The starting design is a 67-residue minibinder of three helices, set against bL21, a protein of the large ribosomal subunit from Bacillota.

Target sequence: MYAIIMTGGKQYRVSEGDTLRVEKLPAEVGEKVVLDKVLAVGEGADLKVGNPYVEGAKVTASVQAQDKAPKIIVFKYKPKKNYRRKQGHRQPYTQLQIEKIEIQ

Starting design: NERDEESFMYIRSVIRLFVFLLKENGYSKRAIRRRSMRLVASVAKRMRWSPEVVRRARAVVDREVAQ

Predicted complex (target, then binder):
């Protein structure tokens, strides 16, 4: 079973057991979160498309980490200090483990 | 416009998932294209999309089926 979820203004295709990084959510590591902005749910050859959300659909996930992405490094050579925090941006993210996709 | 772009980004994701599901279930390219075009028409009518969004969505179907 697959779902397309919307969170933090971005869309993600997910299946049970997936891990993914999403825009930061206000949750603690180990906390379960419910993602109810589900755009579509697919199973087998069948697809249920929302208007724009599929009613009664939810995705349950656990928070694995709250962290920031590494600075961009173009190649393995590294000019010393050029990639320090002041010069770069580290995008905050929440890492989730997708536990269950449900339609009521 | 911005509304059209949001609608297109939404349906592109939906089309990609649907084509992927049909490929996994052994549908022929012709059957996948037919079913995907029916999906586009149905959603476009329900959501009252502009002709431009429909045209772009149909192009996505053709590209995904060809892959």
């Amino acid at each position: 079973m697959y779902a397309i979820i919307m969170t933090g203004g971005k869309q993600y295709r997910v299946s049970e057991g997936d891990t993914l990084r999403v825009e930061k959510l206000p949750a603690e590591v180990g906390e379960k979160v419910v993602l109810d902005k589900v755009l579509a749910v697919g199973e087998g050859a069948d697809l249920k498309v929302g208007n724009p959300y599929v009613e009664g659909a939810k995705v349950t996930a656990s928070v694995q980490a709250q962290d920031k992405a590494p600075k961009i490094i173009v190649f393995k050579y590294k000019p010393k200090k050029n990639y320090r925090r002041k010069q770069g941006h580290r995008q905050p993210y929440t890492q989730l483990q997708i536990e269950k996709i449900e339609i009521q | 416009n911005e509304r059209d772009e949001e609608s297109f980004m939404y349906i592109r994701s939906v089309i990609r998932l649907f084509v992927f599901l049909l490929k996994e279930n052994g549908y022929s390219k012709r059957a996948i294209r037919r079913r995907s075009m029916r999906l586009v028409a149905s959603v476009a009518k329900r959501m009252r999309w502009s002709p431009e969004v429909v045209r772009r969505a149909r192009a996505v179907v053709d590209r995904e089926v060809a892959q």

All structures here are computed, and every verdict on binding comes from a predicted score for the interface, with nothing measured.

Helix 1 of the binder lies across the target's strands and adjoining loops. At one end, binder Tyr10 rests on target Leu39 and hydrogen-bonds to the backbone of target Gly50. In the middle, binder Ser13, Val14, Leu17 and Phe18 cover target Tyr2, Ile4, Gln11, Arg13, Leu47 and Val49. Farther along, binder Phe20, Leu21, Leu22, Asn25 and the loop residue Tyr27 meet target Tyr2 and the stretch from Gly42 to Ala45. From helix 2, binder Arg46 and Met47 reach the target loop running from Gly50 to Pro52.

## Mutant 1: R16E and F18Y

With R16E and F18Y, the binder is predicted to bind more tightly than the starting design. In helix 1, Arg16 has no lasting partner, whereas Glu16 makes a backbone hydrogen bond to target Arg13. Tyr18 keeps the phenylalanine's contact with target Leu47, and binder Tyr10 picks up target Pro52. Replacing a positive charge with a negative one near an arginine plausibly helps, though neither substitution is tested alone. This mutant becomes the working design.

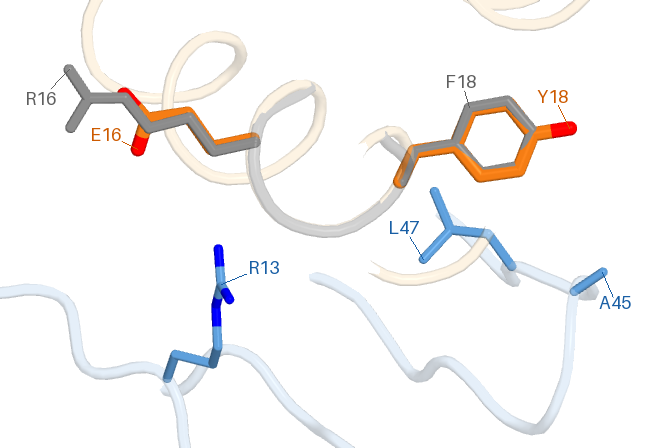
R16E and F18Y beside target Arg13, Ala45 and Leu47, with old side chains in gray, new ones in orange and target residues in blue. Each close-up shows one of several predicted models, with close polar atoms joined by dashes; the discussion ignores those that don't recur across predictions.

## Mutant 2: V43F

V43F is inferior to the working design by the score. On helix 2, Val43 only grazes target Val49. The phenylalanine settles against it, but binder Tyr10 loses target Pro52. The larger ring may gain its contact by disturbing the fit nearby, and Val43 stays.

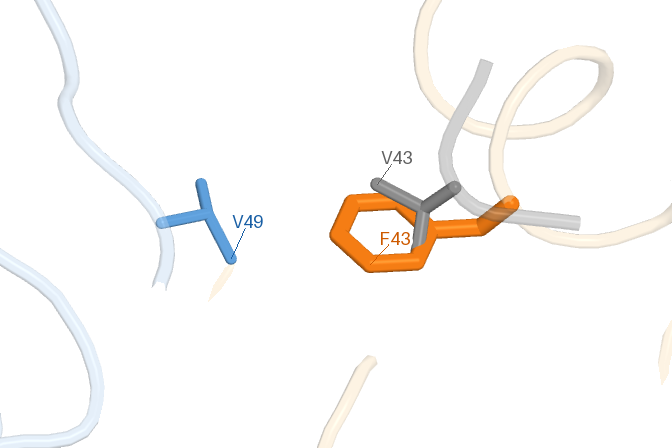
V43F next to target Val49.

## Mutant 3: L21M

L21M leaves predicted binding about the same. Like the leucine, Met21 in helix 1 lies against target Tyr2 and Gly42. It also reaches target Ala45, while binder Asn25 loses its contact there. The site appears to accept either of these similarly sized hydrophobic side chains, and the working design keeps Leu21.

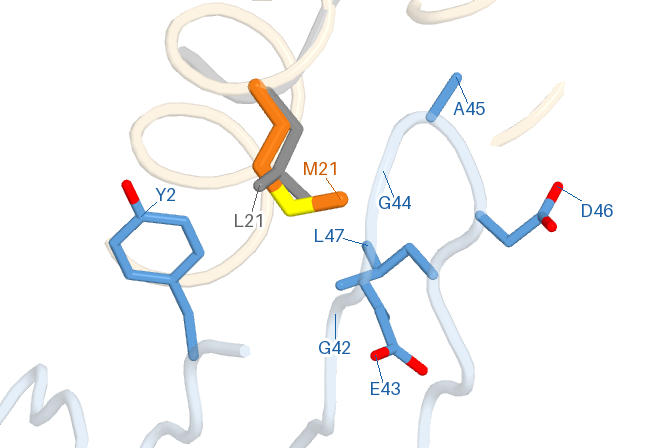
L21M with target Tyr2 and the segment from Gly42 to Leu47.

## Mutant 4: E16W and Y18L

E16W and Y18L make the design far less likely to bind, by the model. Trp16 leans on target Arg13 in place of the backbone hydrogen bond, and binder Leu17 loses that same arginine. Leu18 still touches target Leu47, and binder Arg35 gains a hydrogen bond to the backbone of target Ala45. The bulky indole may displace Leu17, or leucine may cover less surface than the tyrosine ring. Neither substitution is kept.

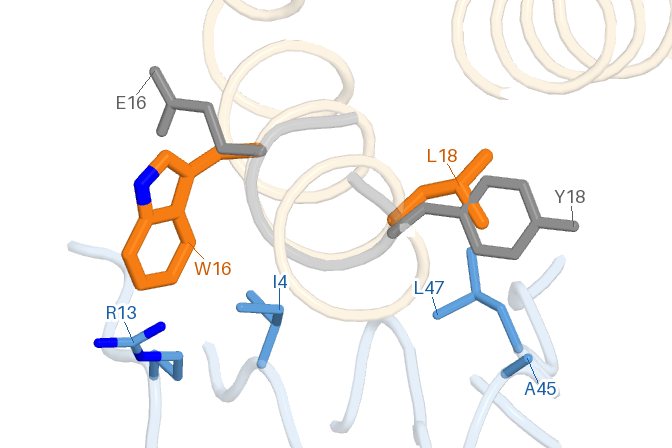
E16W and Y18L near target Ile4, Arg13, Ala45 and Leu47.

## Mutant 5: E24V

By the score, E24V is about level with the working design. Glu24, late in helix 1, just brushes target Tyr2, and valine makes no consistent contact. So marginal a contact seems to contribute little. Glu24 remains.

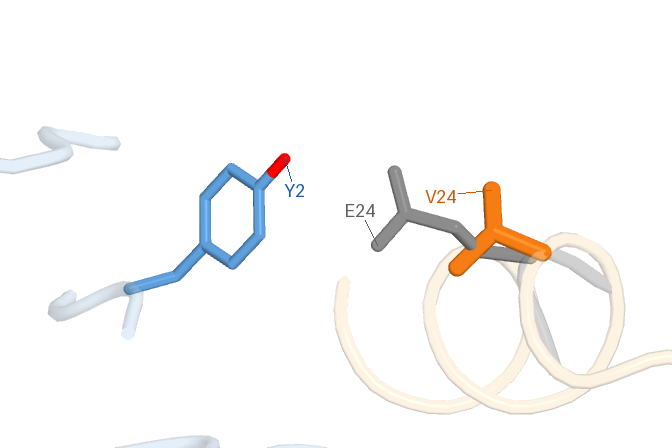
E24V beside target Tyr2.

## Mutant 6: F20R and R46Y

The mutant carrying F20R and R46Y is predicted to bind much more weakly. In the working design, Phe20 lies against target Tyr2 and Arg13, while Arg46 hydrogen-bonds to the backbone of target Gly50 and touches Asn51. Arg20 finds no partner, perhaps repelled by target Arg13, and Tyr46 only skims target Lys37. The binder shifts, and its Ser13, Leu17 and Leu21 lose target Ile4, Leu47 and Gly42, respectively. Either substitution could be responsible, and both are dropped.

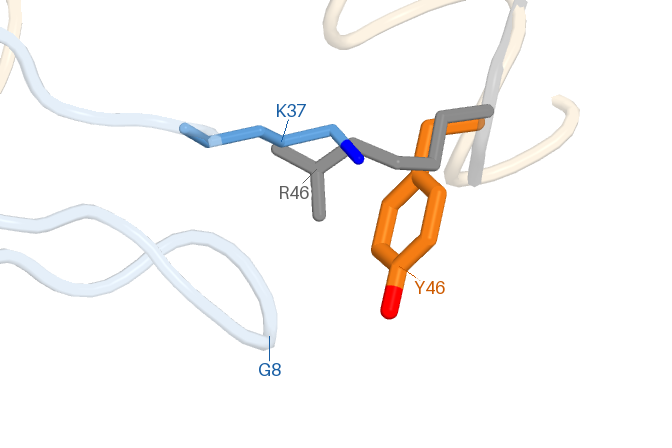
R46Y near target Gly8 and Lys37, with the old binder laid onto the new pose.

## Mutant 7: S13K and F20D

Together, S13K and F20D are inferior by the score. Lys13 stays against target Ile4 and Gln11 but lacks the serine's hydrogen bond to the glutamine. Asp20 forms a salt bridge with target Arg13, giving up the ring's packing against target Tyr2 and Arg13. The new charge pair apparently does not repay these losses, so the working design stands.

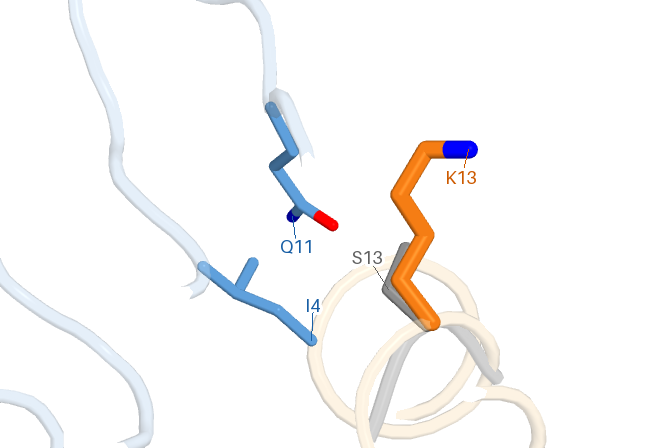
S13K with target Ile4 and Gln11.

## Mutant 8: E24T

With E24T, the design is about as likely to bind as before, by the model. Threonine gives up the faint contact with target Tyr2, as valine does. Both a polar and a nonpolar replacement are tolerated, which suggests that binder position 24 lies outside the essential interface. The substitution is not carried forward.

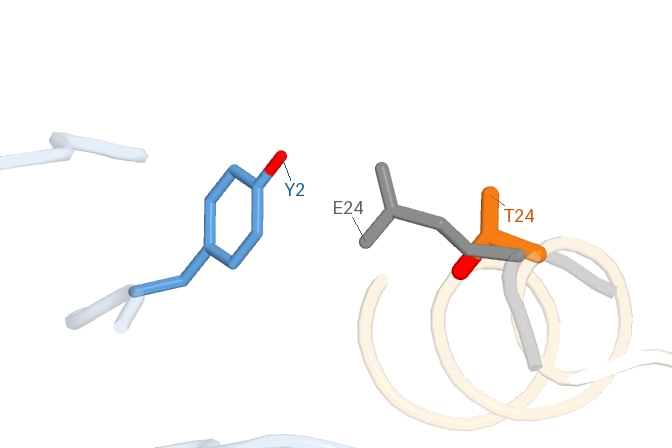
E24T near target Tyr2.

## Mutant 9: L21G

L21G is far less likely to bind, by the model, which can no longer place the binder on the target with confidence. Glycine removes the side chain that spans target Tyr2 and Gly42, and its flexibility tends to destabilize helices. Either effect could matter, but there are no reliable new contacts to inspect. Leu21 stays.

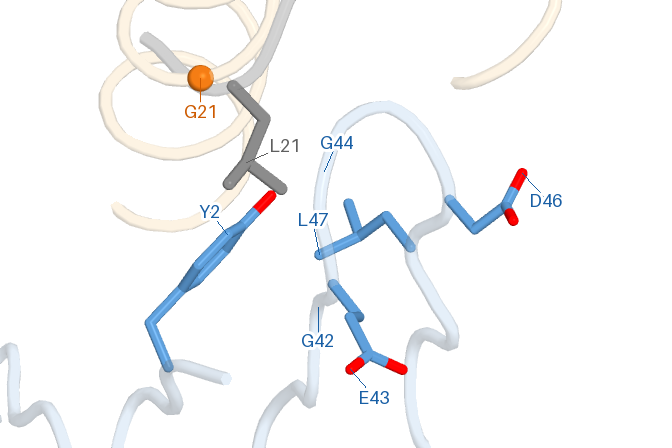
L21G with target Tyr2, Gly42, Gly44 and Leu47 among the surrounding residues.

## Mutant 10: Y10L and F20D

Combining Y10L with F20D gives a design predicted to bind much more weakly. Leu10 retains target Leu39 and Pro52 but cannot make the tyrosine's hydrogen bond to target Gly50. Asp20 again trades aromatic packing for a salt bridge with target Arg13. Binder Val43 and Arg46 gain contacts with target Val49, while binder Ser13, Leu17 and Leu21 lose target Ile4, Leu47 and Gly42. Helix 1 seems to sit less well without the two rings, and the pair is discarded.

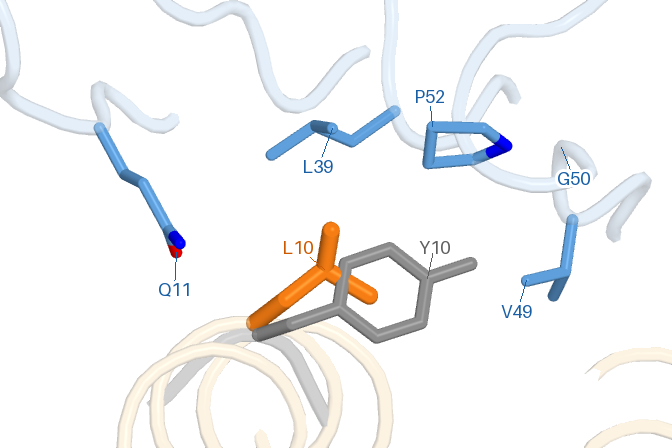
Y10L among target Gln11, Leu39, Val49, Gly50 and Pro52.

## Mutant 11: S13D and E16R

S13D with E16R is far inferior by the score. Asp13 touches target Gln11 without the hydrogen bond and leaves target Ile4, while the restored Arg16 loses the backbone bond to target Arg13. Binder Val14 moves from target Val49 to Leu39, and binder Leu17 from target Tyr2 to Gln11. Binder Tyr10 loses its bond to target Gly50 as Tyr18 gains one to the backbone of target Ala45. A carboxylate beside a hydrophobic residue and an arginine near another arginine are both plausible costs. Neither is adopted.

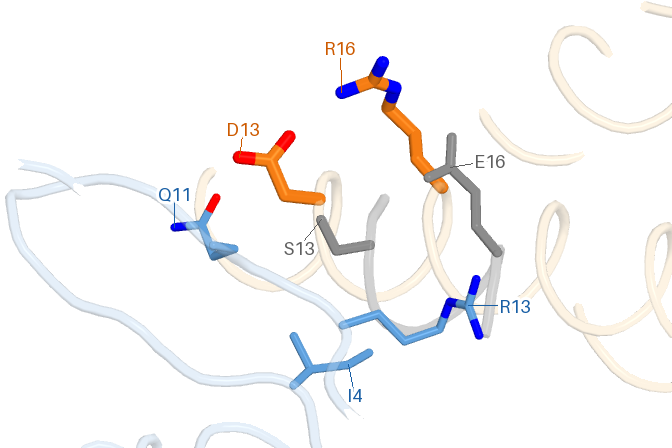
S13D and E16R facing target Ile4, Gln11 and Arg13.

## Mutant 12: S13M and E24Y

The model rates the mutant with S13M and E24Y less likely to bind. Met13 spreads over target Ile4, Gln11 and Tyr12 but forfeits the serine's hydrogen bond, and Tyr24 finds no lasting contact. Binder Val43 and Arg46 engage target Val49, while binder Tyr10 loses target Pro52. Since other substitutions at position 24 are neutral, methionine is the likelier cause, although it is not isolated. The working design is unchanged.

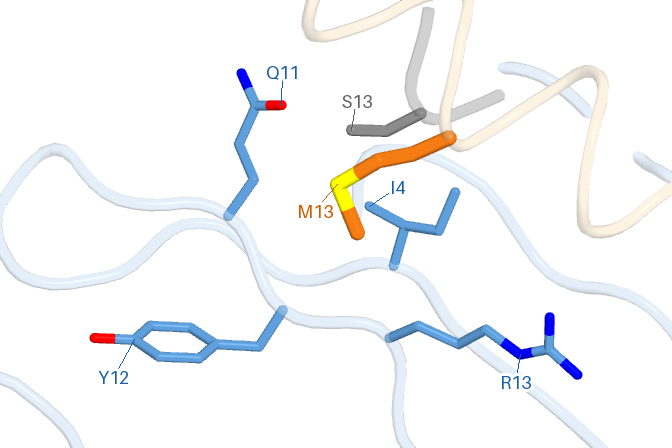
S13M against target Ile4, Gln11, Tyr12 and Arg13.

## Mutant 13: L21N and R46Q

With L21N and R46Q, predicted binding is much weaker. Asn21 keeps target Tyr2 but loses Gly42. Gln46 lacks the arginine's bond to target Gly50 and only brushes Val49 and Asn51. Binder Tyr10 shifts from target Pro52 to Val49, and both Tyr10 and Tyr18 find new hydrogen bonds to the target backbone, but binder Ser13 and Val14 lose target Ile4 and Val49. The replacements probably weaken a hydrophobic anchor and a polar one at once. Both are set aside.

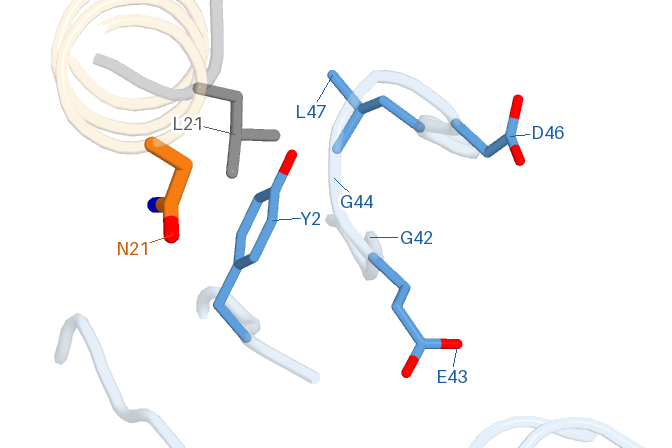
L21N near target Tyr2, Gly42, Gly44 and Leu47.

## Mutant 14: Y10F

Y10F is predicted to bind more tightly. Removing the hydroxyl ends the hydrogen bond to the backbone of target Gly50, and the ring now lies against target Leu39 and Val49, where it previously met Leu39 and Pro52. A fully nonpolar ring may suit this hydrophobic patch better, since a hydroxyl must shed water to bond at an interface. Phe10 joins Glu16 and Tyr18 in the working design.

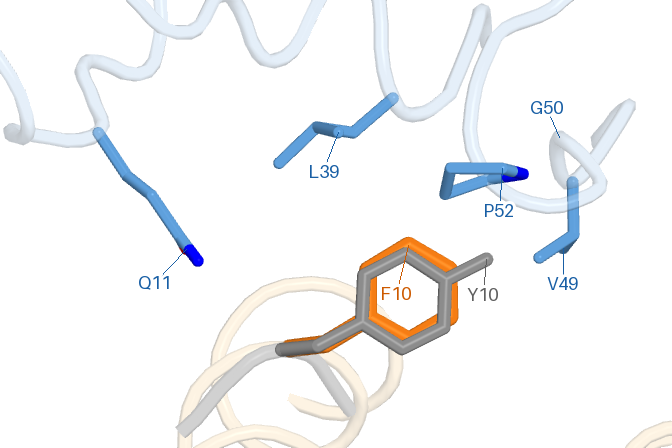
Y10F with target Gln11, Leu39, Val49, Gly50 and Pro52.

## Mutant 15: A59R and D62E

A59R and D62E make no appreciable difference to the score. Both positions are on helix 3 and have no persistent contact with the target before or after substitution, which fits the neutral result. The working design keeps Ala59 and Asp62.

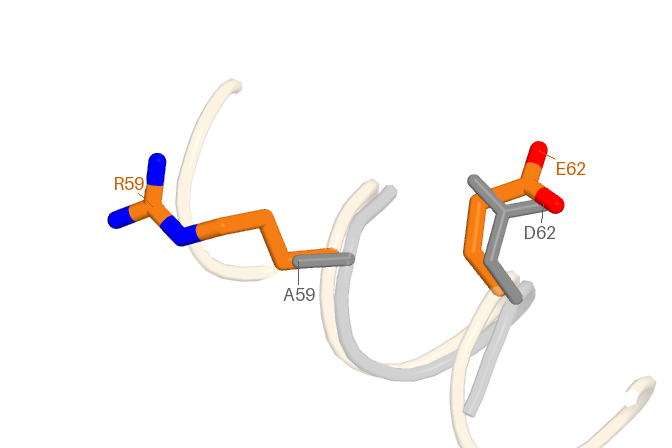
A59R and D62E, with no target residue close enough to draw.

## Mutant 16: E2R and W49F

The combination of E2R and W49F is superior by the score. Binder position 2 is at the start of helix 1 and position 49 is in the loop after helix 2, and neither holds a contact with the target in either form. Nearby, binder Met47 gains a contact with target Pro52. An indirect effect on the loop or on overall charge is possible, but the contacts do not establish a cause. Both substitutions enter the working design.

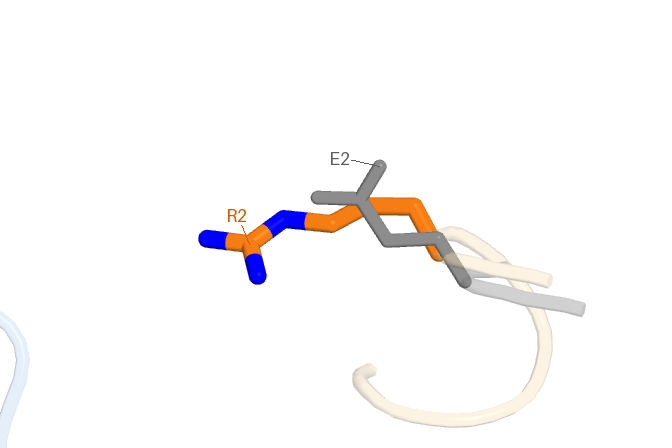
E2R, with no target residue near enough to appear.

## Mutant 17: F20Y

F20Y is predicted to bind about as tightly as the working design. Tyr20 preserves the ring contact with target Tyr2 and adds a hydrogen bond to it. That bond may do little more than replace bonds to water. Phe20 is retained.

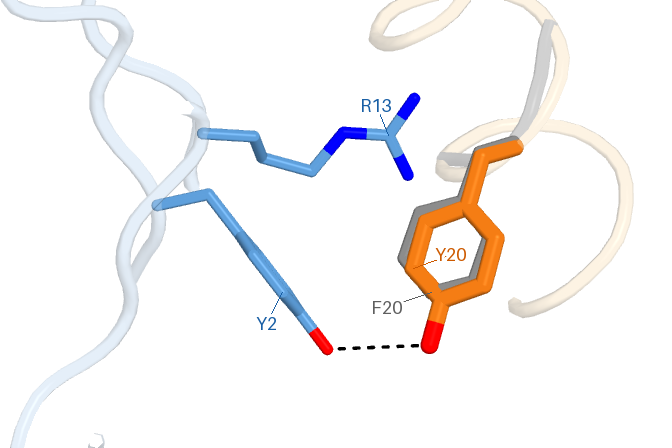
F20Y beside target Tyr2 and Arg13.

## Mutant 18: L22F and Y27I

L22F and Y27I leave the design far less likely to bind, by the model. Phe22 in helix 1 touches target Ala45 as the leucine does, but Ile27 in the following loop loses the tyrosine's contact with it, and binder Asn25 loses Ala45 too. The fit around this target loop appears to suffer, whether from added bulk at position 22 or the missing ring at 27. Neither substitution is kept.

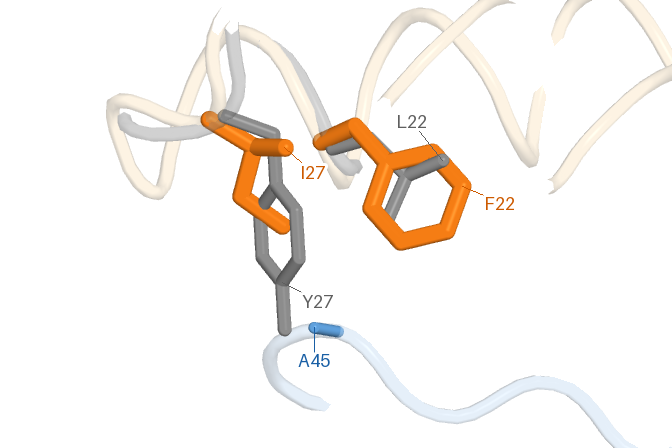
L22F and Y27I around target Ala45.

## The final design

The best design overall is mutant 16, which carries E2R, Y10F, R16E, F18Y and W49F. It is predicted to bind far more tightly than the starting design, and its interface is modelled with confidence.

Final sequence: NRRDEESFMFIRSVIELYVFLLKENGYSKRAIRRRSMRLVASVAKRMRFSPEVVRRARAVVDREVAQ

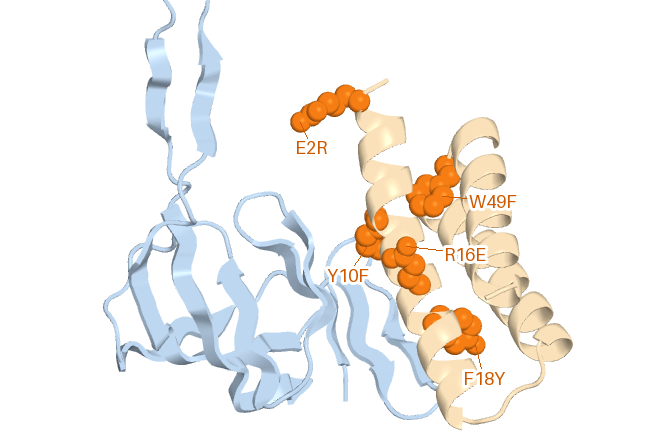
The whole final complex, with the target in pale blue, the binder in pale orange and the side chains that differ from the start as orange spheres.

The predictions favor a helix that lays a mostly hydrophobic face across the target's strands. Phenylalanine does best of the residues tried at binder position 10, where it finally covers target Leu39, Val49 and Pro52. Binder Val14 and Leu17, never varied, fill the middle, with Tyr18 against target Leu47. Beside target Tyr2, the model prefers an aromatic ring at binder position 20 and leucine or methionine at 21.

Around this core, the favored designs keep a small Ser13 hydrogen-bonded to target Gln11, Glu16 near target Arg13, and Arg46 bonded to the target backbone at Gly50. Binder Leu22, Asn25 and Tyr27 enclose target Ala45. These preferences are less certain, since they rest on paired substitutions and Asn25 is never varied. Arg2 and Phe49 help as a pair without direct contact, while positions 24, 59 and 62 tolerate the replacements tried.

The predictions argue against glycine at binder position 21 and phenylalanine at 43. On the evidence of pairs, they also disfavor long or charged side chains at 13, a charge at 20, asparagine at 21, and the loss of Tyr27 or Arg46. An added salt bridge or hydrogen bond is no guarantee of better predicted binding, particularly when it costs the close packing of helix 1.